The target is a thioesterase from Alphaproteobacteria.

Target sequence: MTDLTTAGSTPGTLHHGTVLPEWIDNNGHMNLAYYLMAFDKALDDFTDAIGFTRAYRAEHQSGIFVVETHLTYGQELLEGEAFRVETRVLGIDGKKLHLFERMERASDGAQAATCEMMILHMDMQSRRSAPFPAPILAGLMELEQKAAERSLPPEVGRSIGIGQRRPR

Starting minibinder sequence: MEIVYTQEELEKKFDEIYEKYVKGELTYPQMLDAFVKVAEDQPDNWKQNMEDLKKYALRKGHKDLSLAYRVVKKYVKANYDN

Backbone model:
Amino acid sequence: MTDLTTAGSTPGTLHHGTVLPEWIDNNGHMNLAYYLMAFDKALDDFTDAIGFTRAYRAEHQSGIFVVETHLTYGQELLEGEAFRVETRVLGIDGKKLHLFERMERASDGAQAATCEMMILHMDMQSRRSAPFPAPILAGLMELEQKAAERSLPPEVGRSIGIGQRRPR
Amino acid sequence: MEIVYTQEELEKKFDEIYEKYVKGELTYPQMLDAFVKVAEDQPDNWKQNMEDLKKYALRKGHKDLSLAYRVVKKYVKANYDN
């Protein structure tokens, strides 16, 4: 089993990044699309950490597709600021992987953004959905069990809409 | 090809795989894949195959077999329970 934390201080995979100048919009804030790109890079680090690397996927004719995302934005990130992204496995049903990624500003731990994802595993030979290879599935199930020891983030399952607040 | 195994035959196949893992002839990932292949030999009987693997794992009492049962069941169910 691949150890998903090298220091043993944080569960799951941590991705580290820095806000680049080209990520900044006309308002001096990190452009919303680059948050998603950063979350996607964190997903790459996560799959590498569990052994589901590009090389492994090529060898086993495996693919993954993000089929749904839900993002929330909190504290802003400015040019040059360092950030961290933690990935948690919220669920795994063999073929579908439910992830939650939390981005925090490295300086103070403030939550900058979240990304809830649904990922579908595909057999690239048949181009149909299929269970993750059994060894990968084993690691994902272990991470799901560890994540269940923590409370669910309040952003999980939240829909966009006005009717979720008290009516005026 | 449809293969119909008795409970004893299935447990023997699982035991042969587990013994190879214990001897270091298989890695744990290889053992998982081998268990999946045995379970898939009878796709129309997958529920019974999983019950037989469960009984085998419980009888042996090892944590790695209990985990393997749970992984293989989730894998096989995802393929055949829809």
């Amino acid at each position: 089993m691949t150890d998903l934390t090298t220091a043993g201080s944080t569960p799951g995979t941590l991705h580290h990044g820095t806000v680049l100048p080209e990520w900044i919009d006309n308002n001096g804030h990190m452009n919303l699309a680059y948050y998603l790109m950063a979350f996607d890079k964190a997903l790459d680090d996560f799959t590498d950490a569990i052994g589901f690397t590009r090389a492994y996927r090529a060898e086993h004719q495996s693919g993954i597709f993000v089929v749904e995302t839900h993002l929330t934005y909190g504290q802003e990130l400015l040019e040059g600021e360092a950030f961290r992204v933690e990935t948690r496995v919220l669920g795994i049903d063999g073929k579908k992987l439910h992830l939650f990624e939390r981005m925090e500003r490295a300086s103070d731990g403030a939550q900058a953004a979240t990304c809830e994802m649904m990922i579908l595993h595909m057999d690239m030979q048949s181009r149909r959905s299929a269970p993750f290879p059994a060894p990968i599935l084993a690691g994902l199930m272990e991470l799901e069990q560890k994540a269940a020891e923590r409370s669910l983030p309040p952003e999980v399952g939240r829909s966009i809409g006005i009717g979720q607040r008290r009516p005026r | 090809m449809e293969i119909v195994y008795t409970q004893e035959e299935l447990e023997k196949k699982f035991d042969e795989i587990y013994e190879k893992y214990v001897k270091g002839e298989l890695t744990y990932p290889q053992m998982l894949d081998a268990f999946v292949k045995v379970a898939e030999d009878q796709p129309d009987n997958w529920k019974q195959n999983m019950e037989d693997l469960k009984k085998y794992a419980l009888r042996k009492g090892h944590k790695d077999l209990s985990l393997a049962y749970r992984v293989v069941k989730k894998y096989v169910k995802a393929n055949y329970d829809n």

All structures and binding outcomes here are computational predictions, not measurements.

The first step is D33L, in the binder's second helix, where Asp33 rests against the target's Pro135. The variant is a far poorer predicted binder, and the starting design remains the current lead. No reliable bound arrangement emerges. Leucine might seem a natural partner for a proline ring, but this position may prefer a small polar side chain.

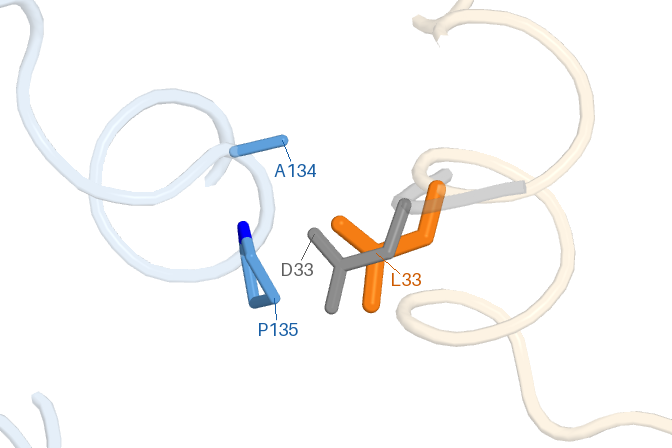
D33L is shown near target Ala134 and Pro135, with the old side chain in gray, the new one in orange and target residues in blue. Throughout, dashed lines are the polar contacts of just the one model drawn; a bond that most other predictions lack is treated as absent in the text.

The second step is P29Y+Y75F. The binder's Pro29, in helix 2, touches target Pro135, while its Tyr75, in helix 4, lies along target Pro131, Phe132, Pro133 and Ala134. The pair ranks much lower and is dropped. The binder's placement becomes uncertain, and either the added bulk at 29 or the missing hydroxyl at 75 could be responsible.

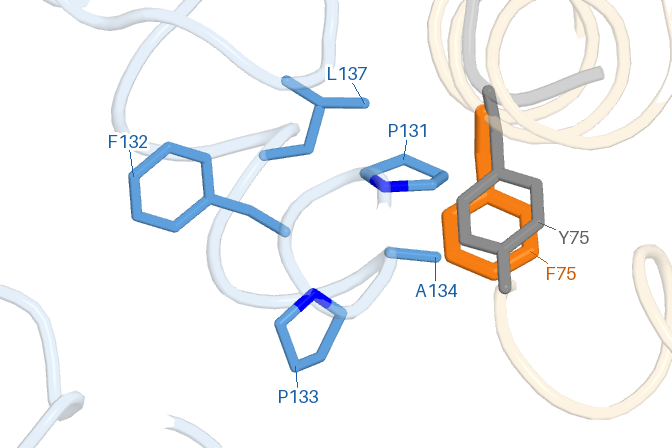
Y75F is shown against target residues Pro131 through Ala134 and Leu137.

Next, P29L alone replaces the proline that meets target Pro135. This change is predicted to be strongly deleterious and yields no dependable complex. Proline's compact ring and restricted backbone may shape this part of helix 2 in a way that larger, more flexible residues cannot.

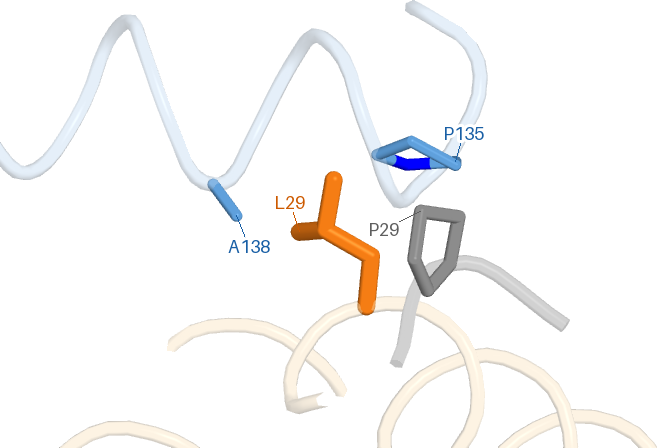
P29L appears beside target Pro135 and Ala138.

V71L alters helix 4, where the binder's Val71 nestles among Ala134, Ala138 and Met141 of a target helix. It is computed to be highly unfavorable. The new contacts cannot be assigned with confidence, but since both side chains are hydrophobic, size or shape is the likely problem.

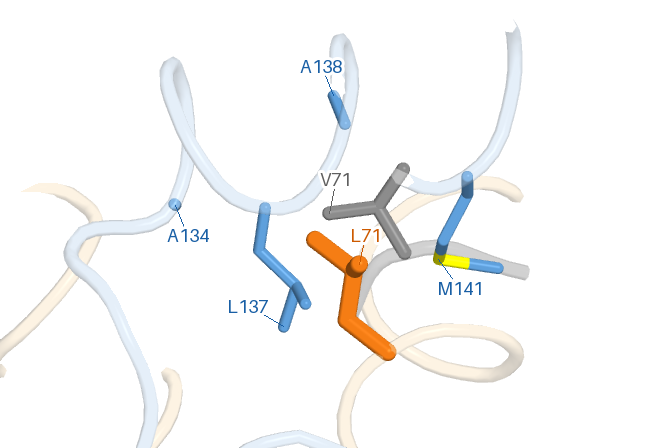
V71L is shown with target Ala134, Leu137, Ala138 and Met141.

V71Y puts an aromatic ring in place of the same valine, opposite the same target residues. The variant ranks far below the current lead, with no convincing fit to the target. Together with the leucine result, this suggests that the two helices approach too closely to admit anything much longer than valine.

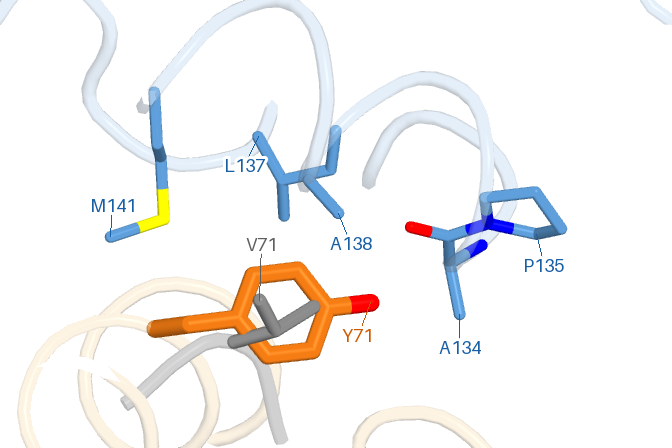
V71Y is drawn near target Ala134, Ala138 and Met141.

Farther along helix 4 comes A78R. The binder's Ala78 sits against target Gly94 and Pro131, and its backbone forms a hydrogen bond to target Lys95. The change is predicted to be very harmful, and the binding geometry is left in doubt. Arginine probably lacks room between these target loops, and its charge may also suit the neighboring lysine poorly.

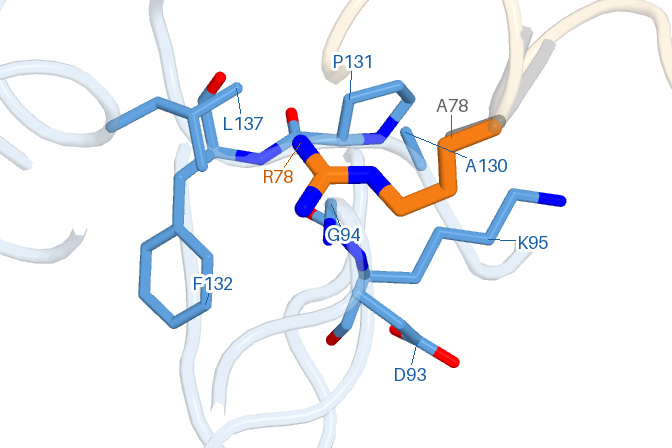
A78R, overlaid on the earlier design's pose, is shown with target Gly94, Lys95 and Pro131.

K74D+N79M changes two residues of helix 4. The binder's Lys74 donates a hydrogen bond to the backbone of target Ile92 and touches target Asp93, Leu137 and Met141, while its Asn79 meets target Pro131. The result is a much poorer predicted binder that cannot be placed reliably. A short acidic residue near target Asp93 is a plausible liability, but its effect cannot be separated from that of the methionine.

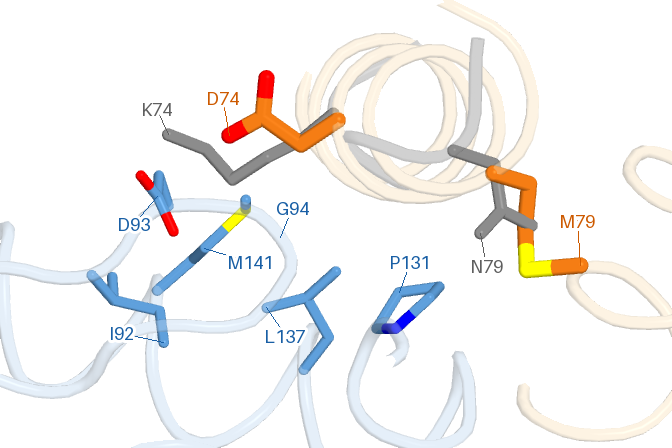
K74D+N79M is shown with target Ile92, Asp93, Pro131, Leu137 and Met141.

D52T+K74E replaces that same lysine together with the binder's Asp52, a helix 3 residue with no persistent target contact. The pair is predicted to be roughly neutral and is not carried forward. The new Glu74 touches only target Met141, and the binder's Asp33 loses its contact with target Pro135. Meanwhile, the binder's Arg70 takes over the hydrogen bond to the target's Ile92 backbone, leans on target Met141 and forms a salt bridge with target Glu144. This rearrangement may compensate for the missing lysine.

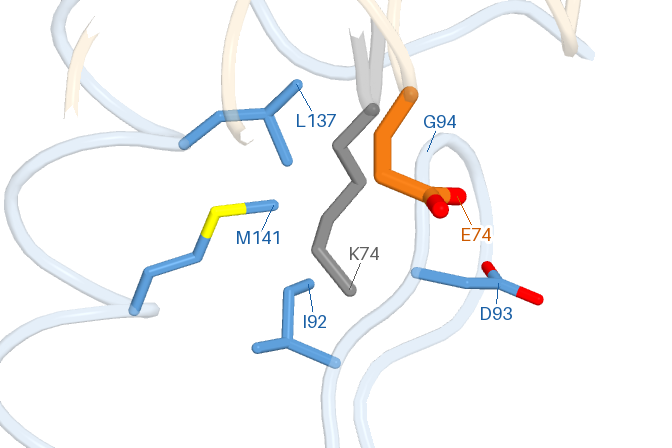
K74E is drawn with target Ile92, Asp93, Leu137 and Met141.

D33Y returns to the helix 2 aspartate beside target Pro135. It is computed to be strongly unfavorable, with no trustworthy complex to inspect. Like leucine, tyrosine may be too bulky or too hydrophobic for this site.

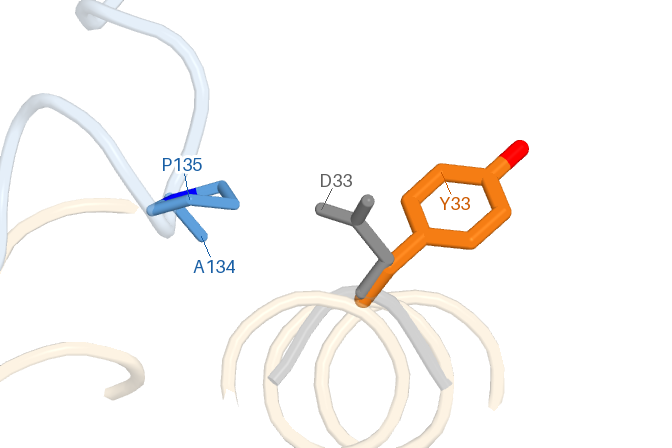
D33Y, superimposed on the earlier design's pose, appears near target Ala134 and Pro135.

L67F changes a helix 4 leucine that makes no lasting contact with the target. The variant is a better predicted binder and becomes the current lead. Its Phe67 lies against target Ala138, Met141 and Glu142. The larger ring appears to span a gap that leucine leaves open, extending the interface along the target helix.

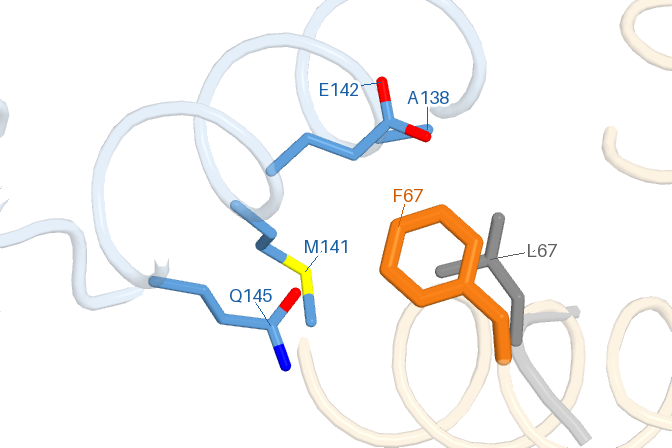
L67F is shown with target Ala138, Met141, Glu142 and Gln145.

With Phe67 in place, R70K exchanges a helix 4 arginine that only grazes target Met141 and Gln145. The variant ranks about level with the current lead, which keeps its arginine. The lysine just brushes target Met141, and one long, positively charged side chain seems able to stand in for the other.

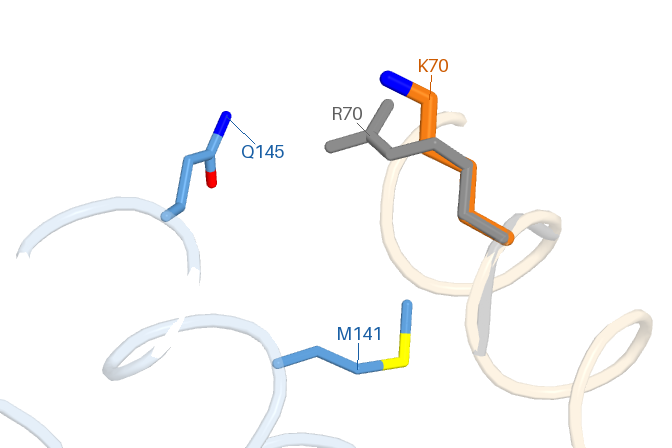
R70K appears beside target Met141 and Gln145.

R70L instead puts a hydrophobic residue at this position of glancing contact. It is predicted to be severely deleterious, and no credible binding mode is found. The arginine's faint contacts do not explain so large a loss, although the tolerance of lysine suggests that charge or polarity matters here.

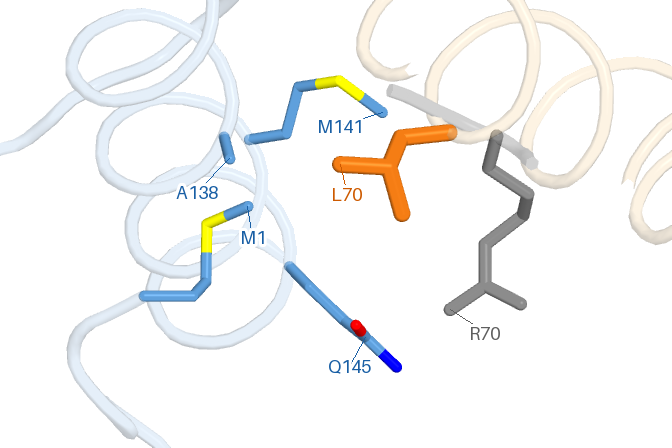
R70L is shown with target Met1, Ala138, Met141 and Gln145.

N79Q lengthens the helix 4 amide side chain that touches target Pro131. The change is predicted to be beneficial and joins L67F in the current lead. The binder's Gln79 meets the same proline, so no new partner accounts for the gain. The extra methylene may simply allow a more comfortable fit.

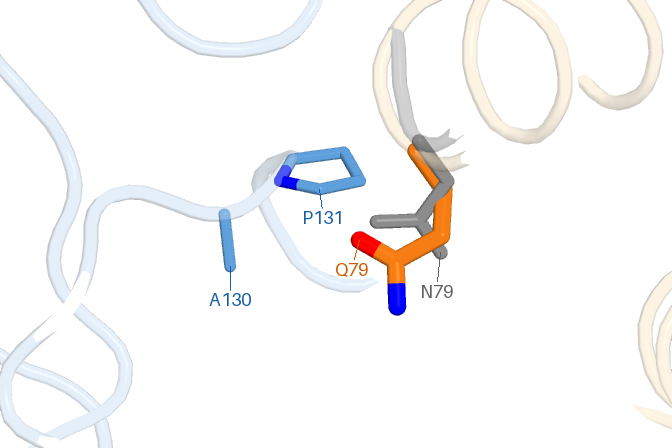
N79Q is drawn next to target Ala130 and Pro131.

V71Y is now tried in this updated design, where the binder's Val71 contacts target Ala134, Leu137, Ala138 and Met141. Once again it ranks far lower and gives no well-defined complex. The changes at binder positions 67 and 79 apparently make no room for a ring here.

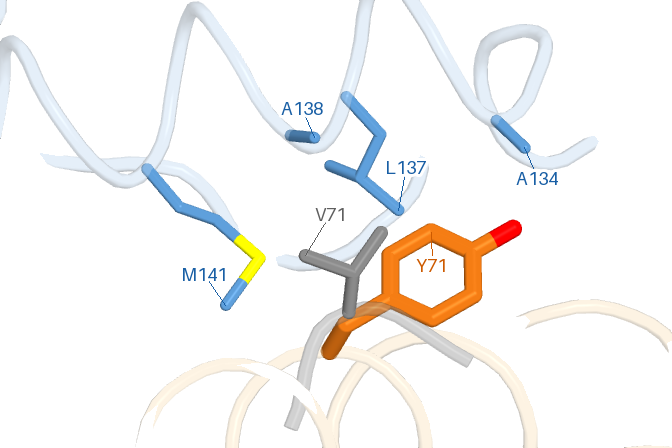
V71Y is shown among target Ala134, Leu137, Ala138 and Met141.

D33N+K74R removes the charge facing target Pro135 and replaces the lysine that hydrogen bonds to target Ile92 and touches target Asp93, Gly94, Leu137 and Met141. The pair ranks higher and enters the current lead. The binder's Asn33 still rests on target Pro135. Its Arg74 keeps the backbone hydrogen bond, stays against target Asp93, Leu137 and Met141, and adds a salt bridge to target Glu144. Arginine's ability to serve two polar partners is a plausible reason for the gain, but neither change is tested alone.

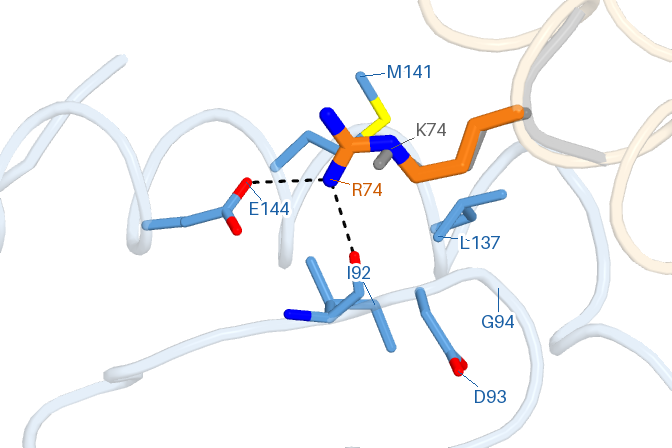
K74R is shown with target Ile92, Asp93, Leu137, Met141 and Glu144.

The best design overall carries D33N+L67F+K74R+N79Q. It is a far better predicted binder than the starting design, and its interface is modelled with confidence.

Final sequence: MEIVYTQEELEKKFDEIYEKYVKGELTYPQMLNAFVKVAEDQPDNWKQNMEDLKKYALRKGHKDLSFAYRVVKRYVKAQYDN

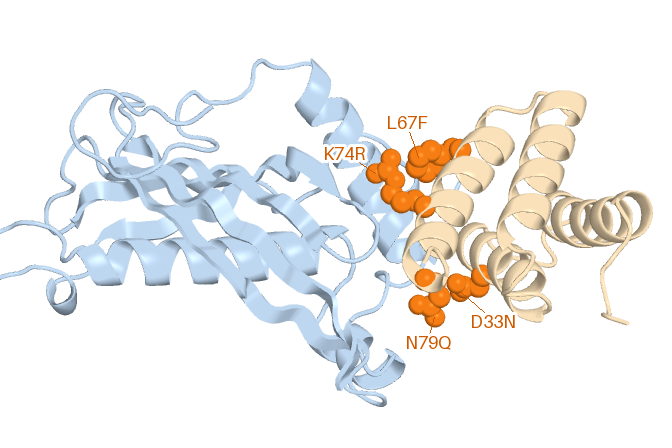
The final complex is shown with the target in pale blue, the binder in pale orange and the changed side chains as orange spheres.

The predictions favor a binder whose fourth helix carries most of the interface, covering the target from Pro131 to Glu144 and from Ile92 to Lys95. On that helix they favor an aromatic ring at 67 against target Ala138 and Met141, a compact valine at 71, a small alanine at 78 and glutamine at 79 beside target Pro131. Arginine at 74 links the target's Ile92 backbone and Glu144, though its benefit is seen only alongside the binder's Asn33. Tyrosine at 75 covers the target's Pro131 loop and is best retained, although it is never varied alone. Position 70 suits arginine or lysine despite its slight contact.

On the binder's second helix, Pro29, Leu32 and a small polar residue at 33 cradle target Ala134 and Pro135. The predictions argue against larger side chains at binder positions 29, 71 and 78, against leucine or tyrosine at 33, and against leucine at 70. Added hydrophobic bulk is favored at 67, where there appears to be space to fill.